# Nanobody substitutions against a Gordonia DUF1330 protein

The target was a DUF1330 domain-containing protein from Gordonia sp. Its site combined a stretch of β-strand, carrying both charged and hydrophobic side chains, with neighbouring helices and loops.

Target sequence: MELCCLIWATQGNAEGATEYEDEVLALLPDYGGEVVARAIGPGLDDMPHETQFLRLPDQQSLDAYLGDPRRLELNDQREELIERTIVYPVRVTGHR

Starting nanobody (VHH) sequence: EVQLVESGGGLVQAGGSLRLSCVASGIKRGRLDLAWYRQPPGNERDWVATIWGRYTNYADSVKGRFTVSRDNAKNTLYLQMNSLEPEDTATYYCWDHNNFIWGQGTLVTVSS

The predicted pose of the binder on its target:
Amino acid sequence: MELCCLIWATQGNAEGATEYEDEVLALLPDYGGEVVARAIGPGLDDMPHETQFLRLPDQQSLDAYLGDPRRLELNDQREELIERTIVYPVRVTGHR
Amino acid sequence: EVQLVESGGGLVQAGGSLRLSCVASGIKRGRLDLAWYRQPPGNERDWVATIWGRYTNYADSVKGRFTVSRDNAKNTLYLQMNSLEPEDTATYYCWDHNNFIWGQGTLVTVSS
Repeated sequence: MELCCLIWATQGNAEGATEYEDEVLALLPDYGGEVVARAIGPGLDDMPHETQFLRLPDQQSLDAYLGDPRRLELNDQREELIERTIVYPVRVTGHR
Repeated sequence: EVQLVESGGGLVQAGGSLRLSCVASGIKRGRLDLAWYRQPPGNERDWVATIWGRYTNYADSVKGRFTVSRDNAKNTLYLQMNSLEPEDTATYYCWDHNNFIWGQGTLVTVSS
């Protein structure tokens, strides 16, 4: 399954949010997942700070990744650094 | 603490309609960034619809028949289901994108 993940950082925390995302995305391979693409922008107005395209085997793998104790240990940091998250299924296609 | 409670499920004849509700409590920052999923009997949970900001996205299987909406004053997400088919039979779940929390689910049974 392929996912689009949109991430907004809390005000003034763009670097911290990126560092947090670095840590949690590093866990994806343990669940058979990968980062297909990751775009980091300025996060102006209503635009997300990060747009991530992820690939995981199935919904169970995603649920396990989101419930990983290593992610849960970072929940206080996430609460401080991440303003908003949106996740929805997509189809990632080639671009030639 | 965010909690999600779905309701509105039941038995309906094919071609009928139902409206599901998901009432959220403990929502911070005043935003309802929620999605609908469903789990057909004996199958994995499938995405149905997402609403955020002014945007709505739907699974192909429900597009044109289901409409997601929300009432921020009531902290409630809705799923209007029209032209129901037996293949829509499932437990329907509400999911919070921000806290990764599921509701308990509400059962929808569509008979032929």

Residues are numbered sequentially along each chain, not by an antibody scheme. On the target, the strand ran from E83 to P89, and the helical part of the site included D63, L66, R78 and E79. All structures and binding effects described here were computed, not measured. Each design was made from, and compared with, the parent sequence, meaning the best one up to that point.

## K28->R

In CDR1 of the binder, K28 formed a salt bridge with target E79. Changing it to arginine seemed not to matter for predicted binding. R28 kept the positive charge but only grazed E79, which suggested that the salt bridge contributed little. The parent sequence was retained.

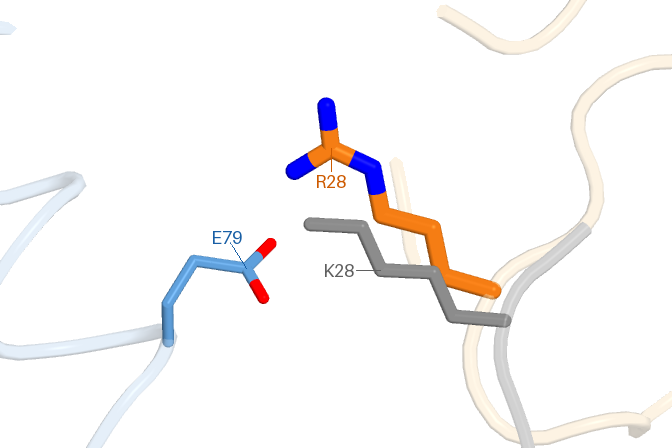
K28->R near target E79, with the old side chain in gray, the new one in orange and target residues in blue. Dashes in these pictures mark polar contacts in a single prediction; the text counts only contacts that most of the models share.

## K28->R + H97->Y + N98->E

This design combined K28->R with two CDR3 substitutions. Binder H97 lay against target I86 and V87 and hydrogen-bonded to the V87 backbone, while binder N98 made backbone-mediated hydrogen bonds with target R78 and T85. When it came to this combination, modelled binding got far worse. The nanobody could not be placed reliably on the target. Since K28->R alone had been neutral, disruption of the CDR3 contacts was the likelier cause, though the two substitutions there could not be separated.

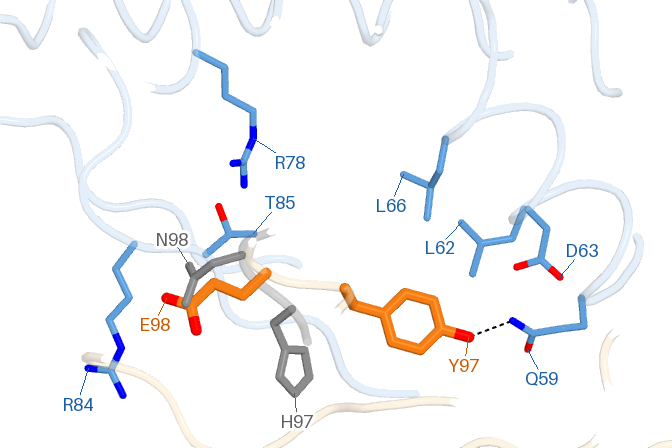
H97->Y and N98->E, with target residues including L66, R78, R84 and T85.

## D33->F

Binder D33, in CDR1, formed a salt bridge with target R84 and rested against both R84 and I86. With phenylalanine there, predicted binding went down sharply, and no dependable binding arrangement emerged. Losing the charge pair, crowding the strand with a large ring, or both could have been responsible.

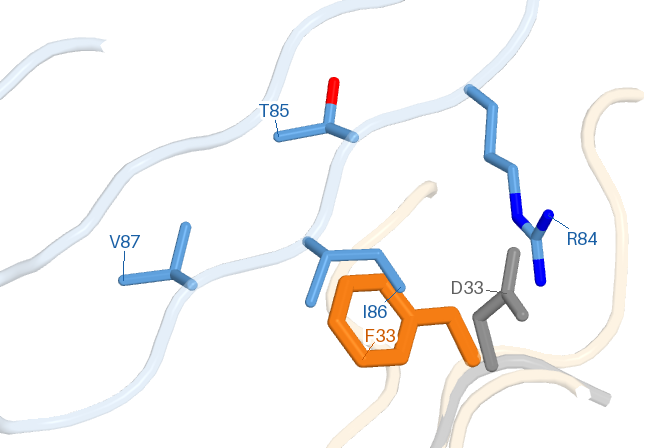
D33->F overlaid on the parent pose, beside target R84, T85, I86 and V87.

## R29->N

Binder R29, also in CDR1, hydrogen-bonded to the backbone of target E79 and lay along target E83 in a salt bridge. Predicted affinity for the R29->N variant stayed about the same. N29 hydrogen-bonded to E83, and binder framework residue E44 gained a hydrogen bond to the backbone of target Q59. These may have offset the lost contacts. The substitution was not adopted from this design.

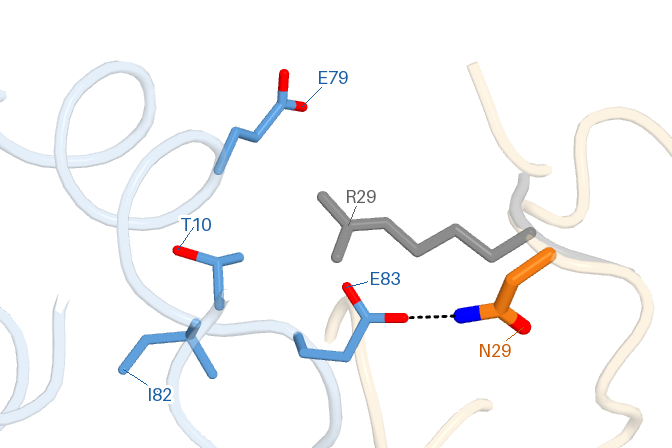
R29->N with target T10, E79, I82 and E83.

## R31->H + G53->R + F100->W

Each binder CDR received one substitution. R31 formed a salt bridge with target E83 and sat against the like-charged target R84, which G53 only brushed. F100 rested on target L66 and R78. Together, the substitutions seemed to hurt computed binding.

H31 hydrogen-bonded to E83 and R84, and W100 added contact with target R71. R53 reached target W8 and paired with target D46, but also brought positive charge near R84. That repulsion may have outweighed the added contacts, although no single substitution could be blamed.

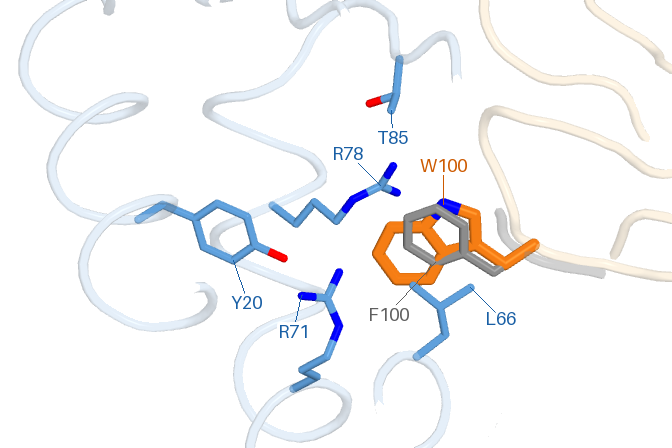
F100->W among target Y20, L66, R71, R78 and T85.

## D33->N

Asparagine preserved the approximate shape of binder D33, the salt-bridge partner of target R84, while removing its charge. For this design, predicted binding got much worse, and the complex had no trustworthy pose. Because a similarly sized amide fared as poorly as phenylalanine, the negative charge was probably what this position needed.

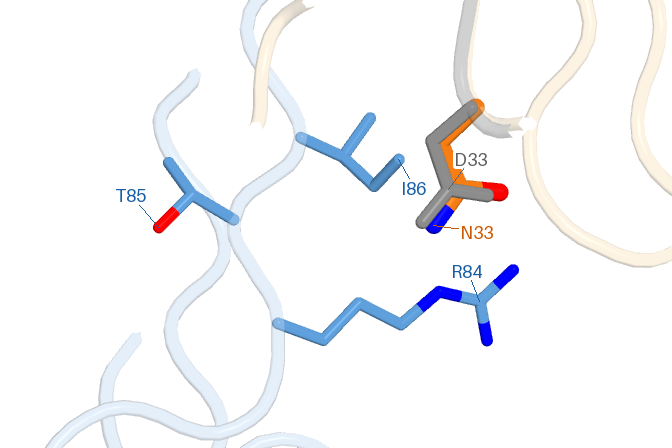
D33->N overlaid on the parent pose, beside target R84, T85 and I86.

## G53->D

Binder G53, in CDR2, had no side chain and made only marginal contact with target R84. With aspartate in its place, computed binding went up. D53 formed a salt bridge with R84, giving that arginine a second acidic partner alongside binder D33. An arginine's guanidinium group can engage more than one carboxylate, which plausibly explained the gain. This design became the parent sequence.

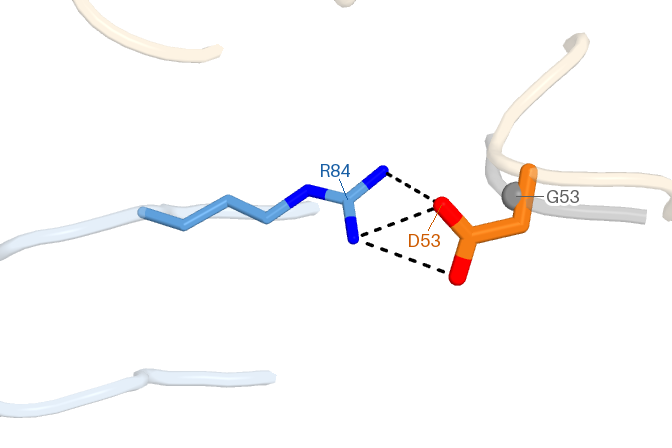
G53->D beside target R84.

## F100->N

The ring of binder F100, in CDR3, lay against target L66 and R78. Predicted affinity for the F100->N variant fell steeply. The nanobody adopted a different pose, in which N100 touched target L72. A small polar amide probably could not replace the ring's broad contact with the leucine and the long arginine side chain.

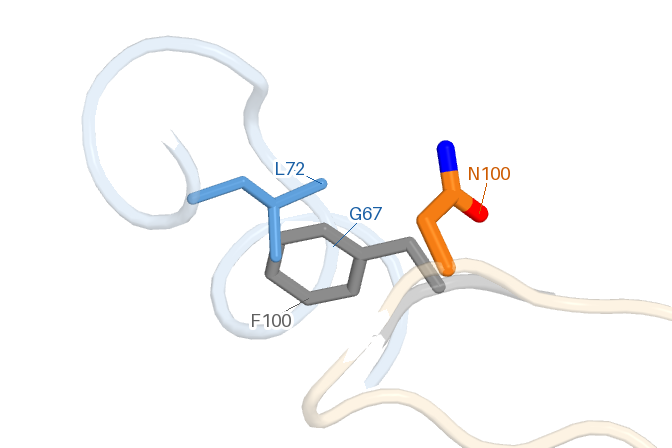
F100->N with target G67 and L72, the parent binder overlaid on the variant's pose.

## T50->W

Binder T50, in CDR2, was only just in reach of target V87 and Y88. Substituting tryptophan appeared to hurt predicted binding. W50 did settle against Y88, so the contacts alone did not explain the loss. The bulky indole may have been hard to accommodate among its neighbours.

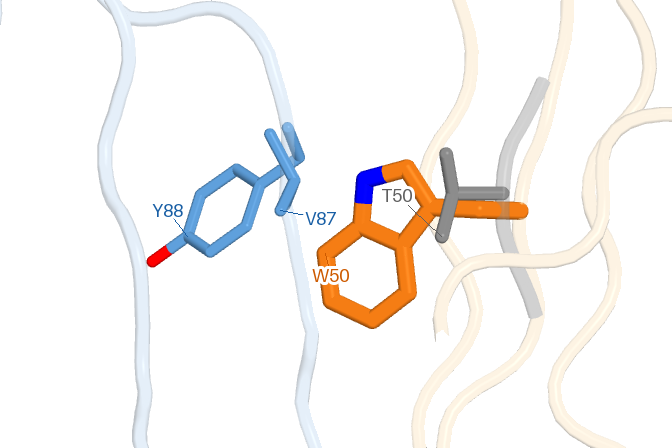
T50->W next to target V87 and Y88.

## R31->Y

In CDR1, binder R31 paired with target E83 while lying against the positively charged target R84. As for R31->Y, modelled binding stayed about where it was. Y31 hydrogen-bonded to E83 and contacted both target residues. Removing the charge gave up an attraction and a repulsion together, and these may have cancelled. The parent sequence kept R31.

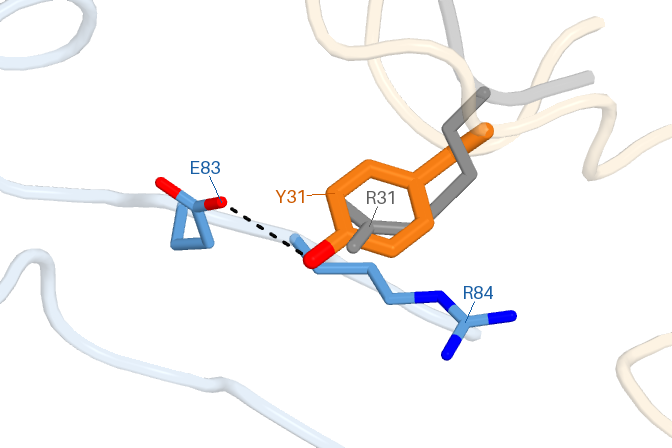
R31->Y beside target E83 and R84.

## R29->N in the D53 background

In this parent sequence, binder R29 hydrogen-bonded to the backbones of target E79 and I82 and formed a salt bridge with target E83. With asparagine there, predicted binding again stayed roughly put. N29 scarcely reached E83, while binder E44 gained a hydrogen bond to the backbone of target Q60. The arginine's contacts looked dispensable, but the parent sequence was left unchanged.

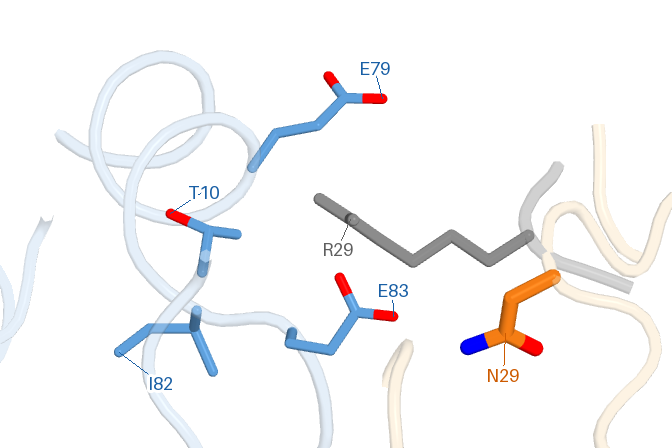
R29->N near target T10, E79, I82 and E83.

## F100->M

Methionine put a flexible hydrophobic chain where binder F100 had met target L66 and R78. Predicted affinity for this variant dropped by a large margin. M100 touched the same two residues, and binder E44 gained a hydrogen bond to the target Q60 backbone, so the contacts offered no clear explanation. A flat, rigid ring may have covered this surface better than a flexible chain.

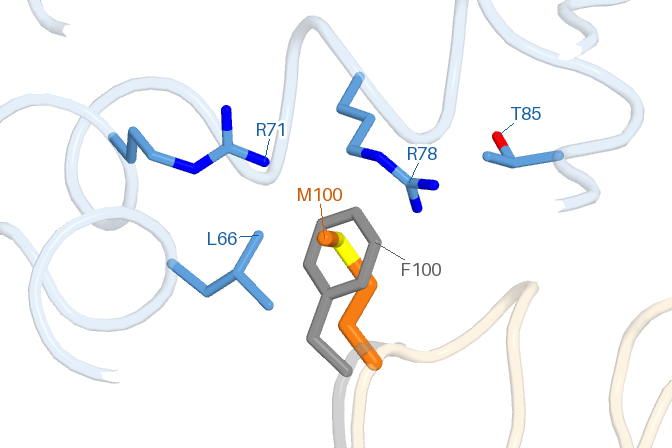
F100->M with target L66, R71, R78 and T85.

## F100->Y

Tyrosine added a hydroxyl to the binder ring that rested on target L66 and R78. The substitution seemed to make little difference to computed binding. Y100 kept both contacts and hydrogen-bonded to R78, and binder E44 again reached the target Q60 backbone. This supported the idea that the six-membered aromatic ring mattered, whereas the extra hydrogen bonds brought no evident benefit. F100 stayed in the parent sequence.

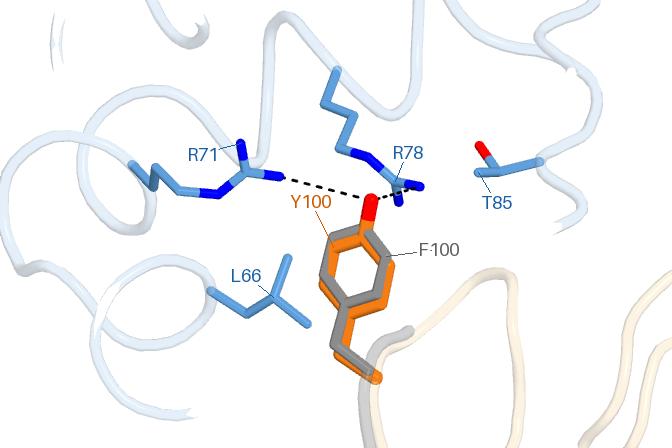
F100->Y with target L66, R71, R78 and T85.

## D33->S + N98->G + F100->N

Three binder residues were made smaller: D33, which engaged target R84 and I86; N98, which hydrogen-bonded with target R78 and T85; and F100, which contacted target L66 and R78. With all three changed, predicted binding got far worse, and no pose could be assigned with confidence. Earlier designs made the loss of either the D33 charge or the F100 ring a plausible cause. The effect of N98->G itself remained unknown.

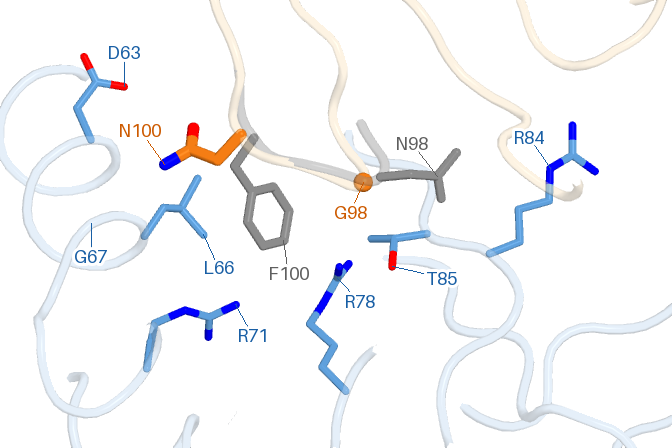
N98->G and F100->N overlaid on the parent pose, with target residues including L66, R78 and T85.

## R29->N + N57->L + H97->T

Binder R29 contacted target E79, I82 and E83, whereas N57 in CDR2 had no consistent partner in this parent sequence. Binder H97 lay against target I86 and V87 and hydrogen-bonded to the V87 backbone. With these three substitutions, modelled binding went up.

N29 hydrogen-bonded to E83, L57 leaned on target Y88, and T97 hydrogen-bonded to the backbone of target T85. Elsewhere, binder W95 gained contact with target L66 and binder F100 with T85, while binder W52 lost contact with target W8. R29->N alone had been neutral, so the gain perhaps came from leucine meeting an aromatic ring, from threonine fitting the strand, or from both. Neither was tested alone. All three substitutions were carried forward.

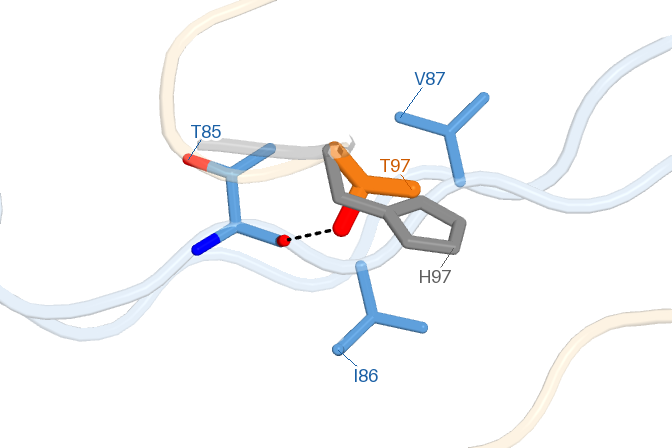
H97->T along target T85, I86 and V87.

## N99->S

Binder N99, in CDR3, had no lasting contact with the target. Predicted affinity for the N99->S variant went up. S99 only skimmed target R78, and binder F100 lost its contact with target T85, so direct contacts did not account for the gain. The smaller side chain may have suited the loop's conformation. This design became the parent sequence.

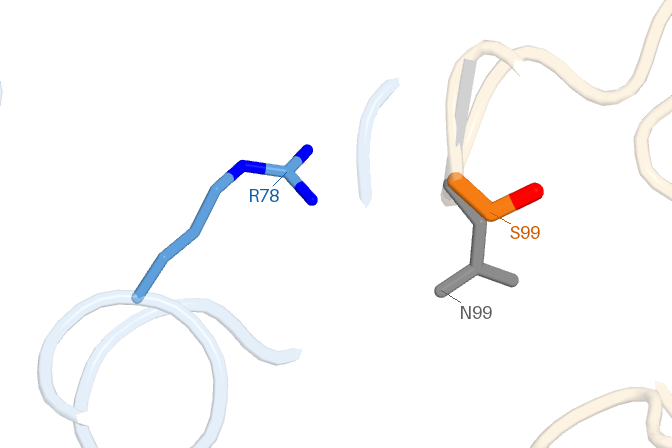
N99->S near target R78.

## N98->Q

Glutamine lengthened binder N98, which made backbone-mediated hydrogen bonds with target R78 and T85, by one methylene group. This seemed to hurt predicted binding. Q98 kept those bonds and also pressed against target R84 and T85. Binder K28 and R31 made new contacts with target E83, and target Y88 gained binder W47 as a partner while losing binder W52. The longer side chain may have shifted the interface unfavourably, but the contacts did not settle the cause.

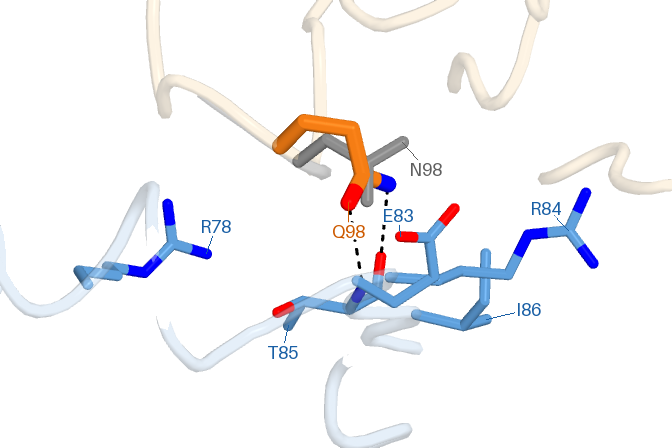
N98->Q with target R78, E83, R84, T85 and I86.

## F100->T

Threonine placed a short, branched side chain where binder F100 spanned target L66 and R78. When it came to this substitution, computed binding got worse. T100 reached only L66, and binder W95 lost its own contact with that leucine. The result again suggested a preference for an aromatic ring, and the parent sequence was kept.

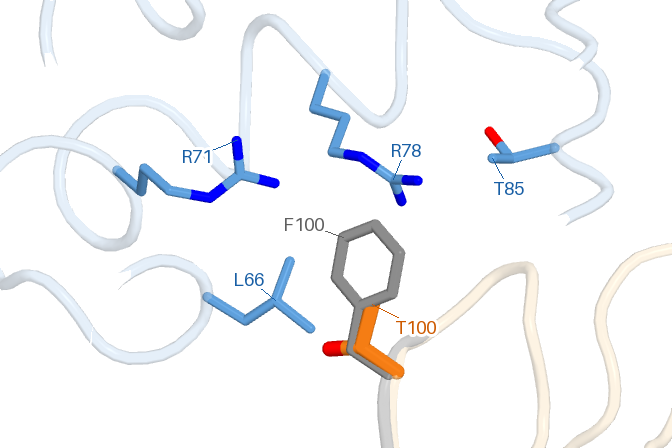
F100->T with target L66, R71, R78 and T85.

## The resulting sequence

The best design overall was the one produced by N99->S, carrying R29->N + G53->D + N57->L + H97->T + N99->S. Its predicted binding was far better than that of the starting nanobody, and its interface was modelled with confidence.

Final sequence: EVQLVESGGGLVQAGGSLRLSCVASGIKNGRLDLAWYRQPPGNERDWVATIWDRYTLYADSVKGRFTVSRDNAKNTLYLQMNSLEPEDTATYYCWDTNSFIWGQGTLVTVSS

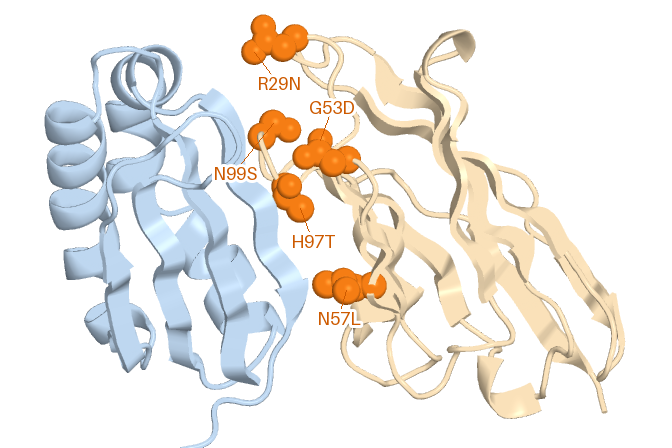
The final complex, with the target in pale blue, the binder in pale orange and side chains that differ from the start as orange spheres.

## What this target wanted from a binder

The predictions favoured negative charge around target R84, supplied by aspartates at binder positions 33 and 53. They also favoured phenylalanine or tyrosine at binder position 100, against target L66 and R78. Tryptophan there was tried only in combination and could not be judged separately.

Along the target strand, the preferred design used short polar side chains, binder T97 and N98, to hydrogen-bond to the backbone of target T85, with a small serine next to them at 99. Binder W47, W52, L57 and W95 covered the hydrophobic stretch from target I86 to P89, and binder R45 paired with target D63. Support for L57 and T97 came only from a combined design, and those tryptophans and R45 were never varied. Binder positions 28, 29 and 31 tolerated the single substitutions tried.

The predictions argued against neutralising binder D33, replacing the ring at 100 with a non-aromatic side chain, lengthening N98 or placing tryptophan at 50. Additional contacts alone were a poor guide, since several designs gained them with no improvement in predicted binding.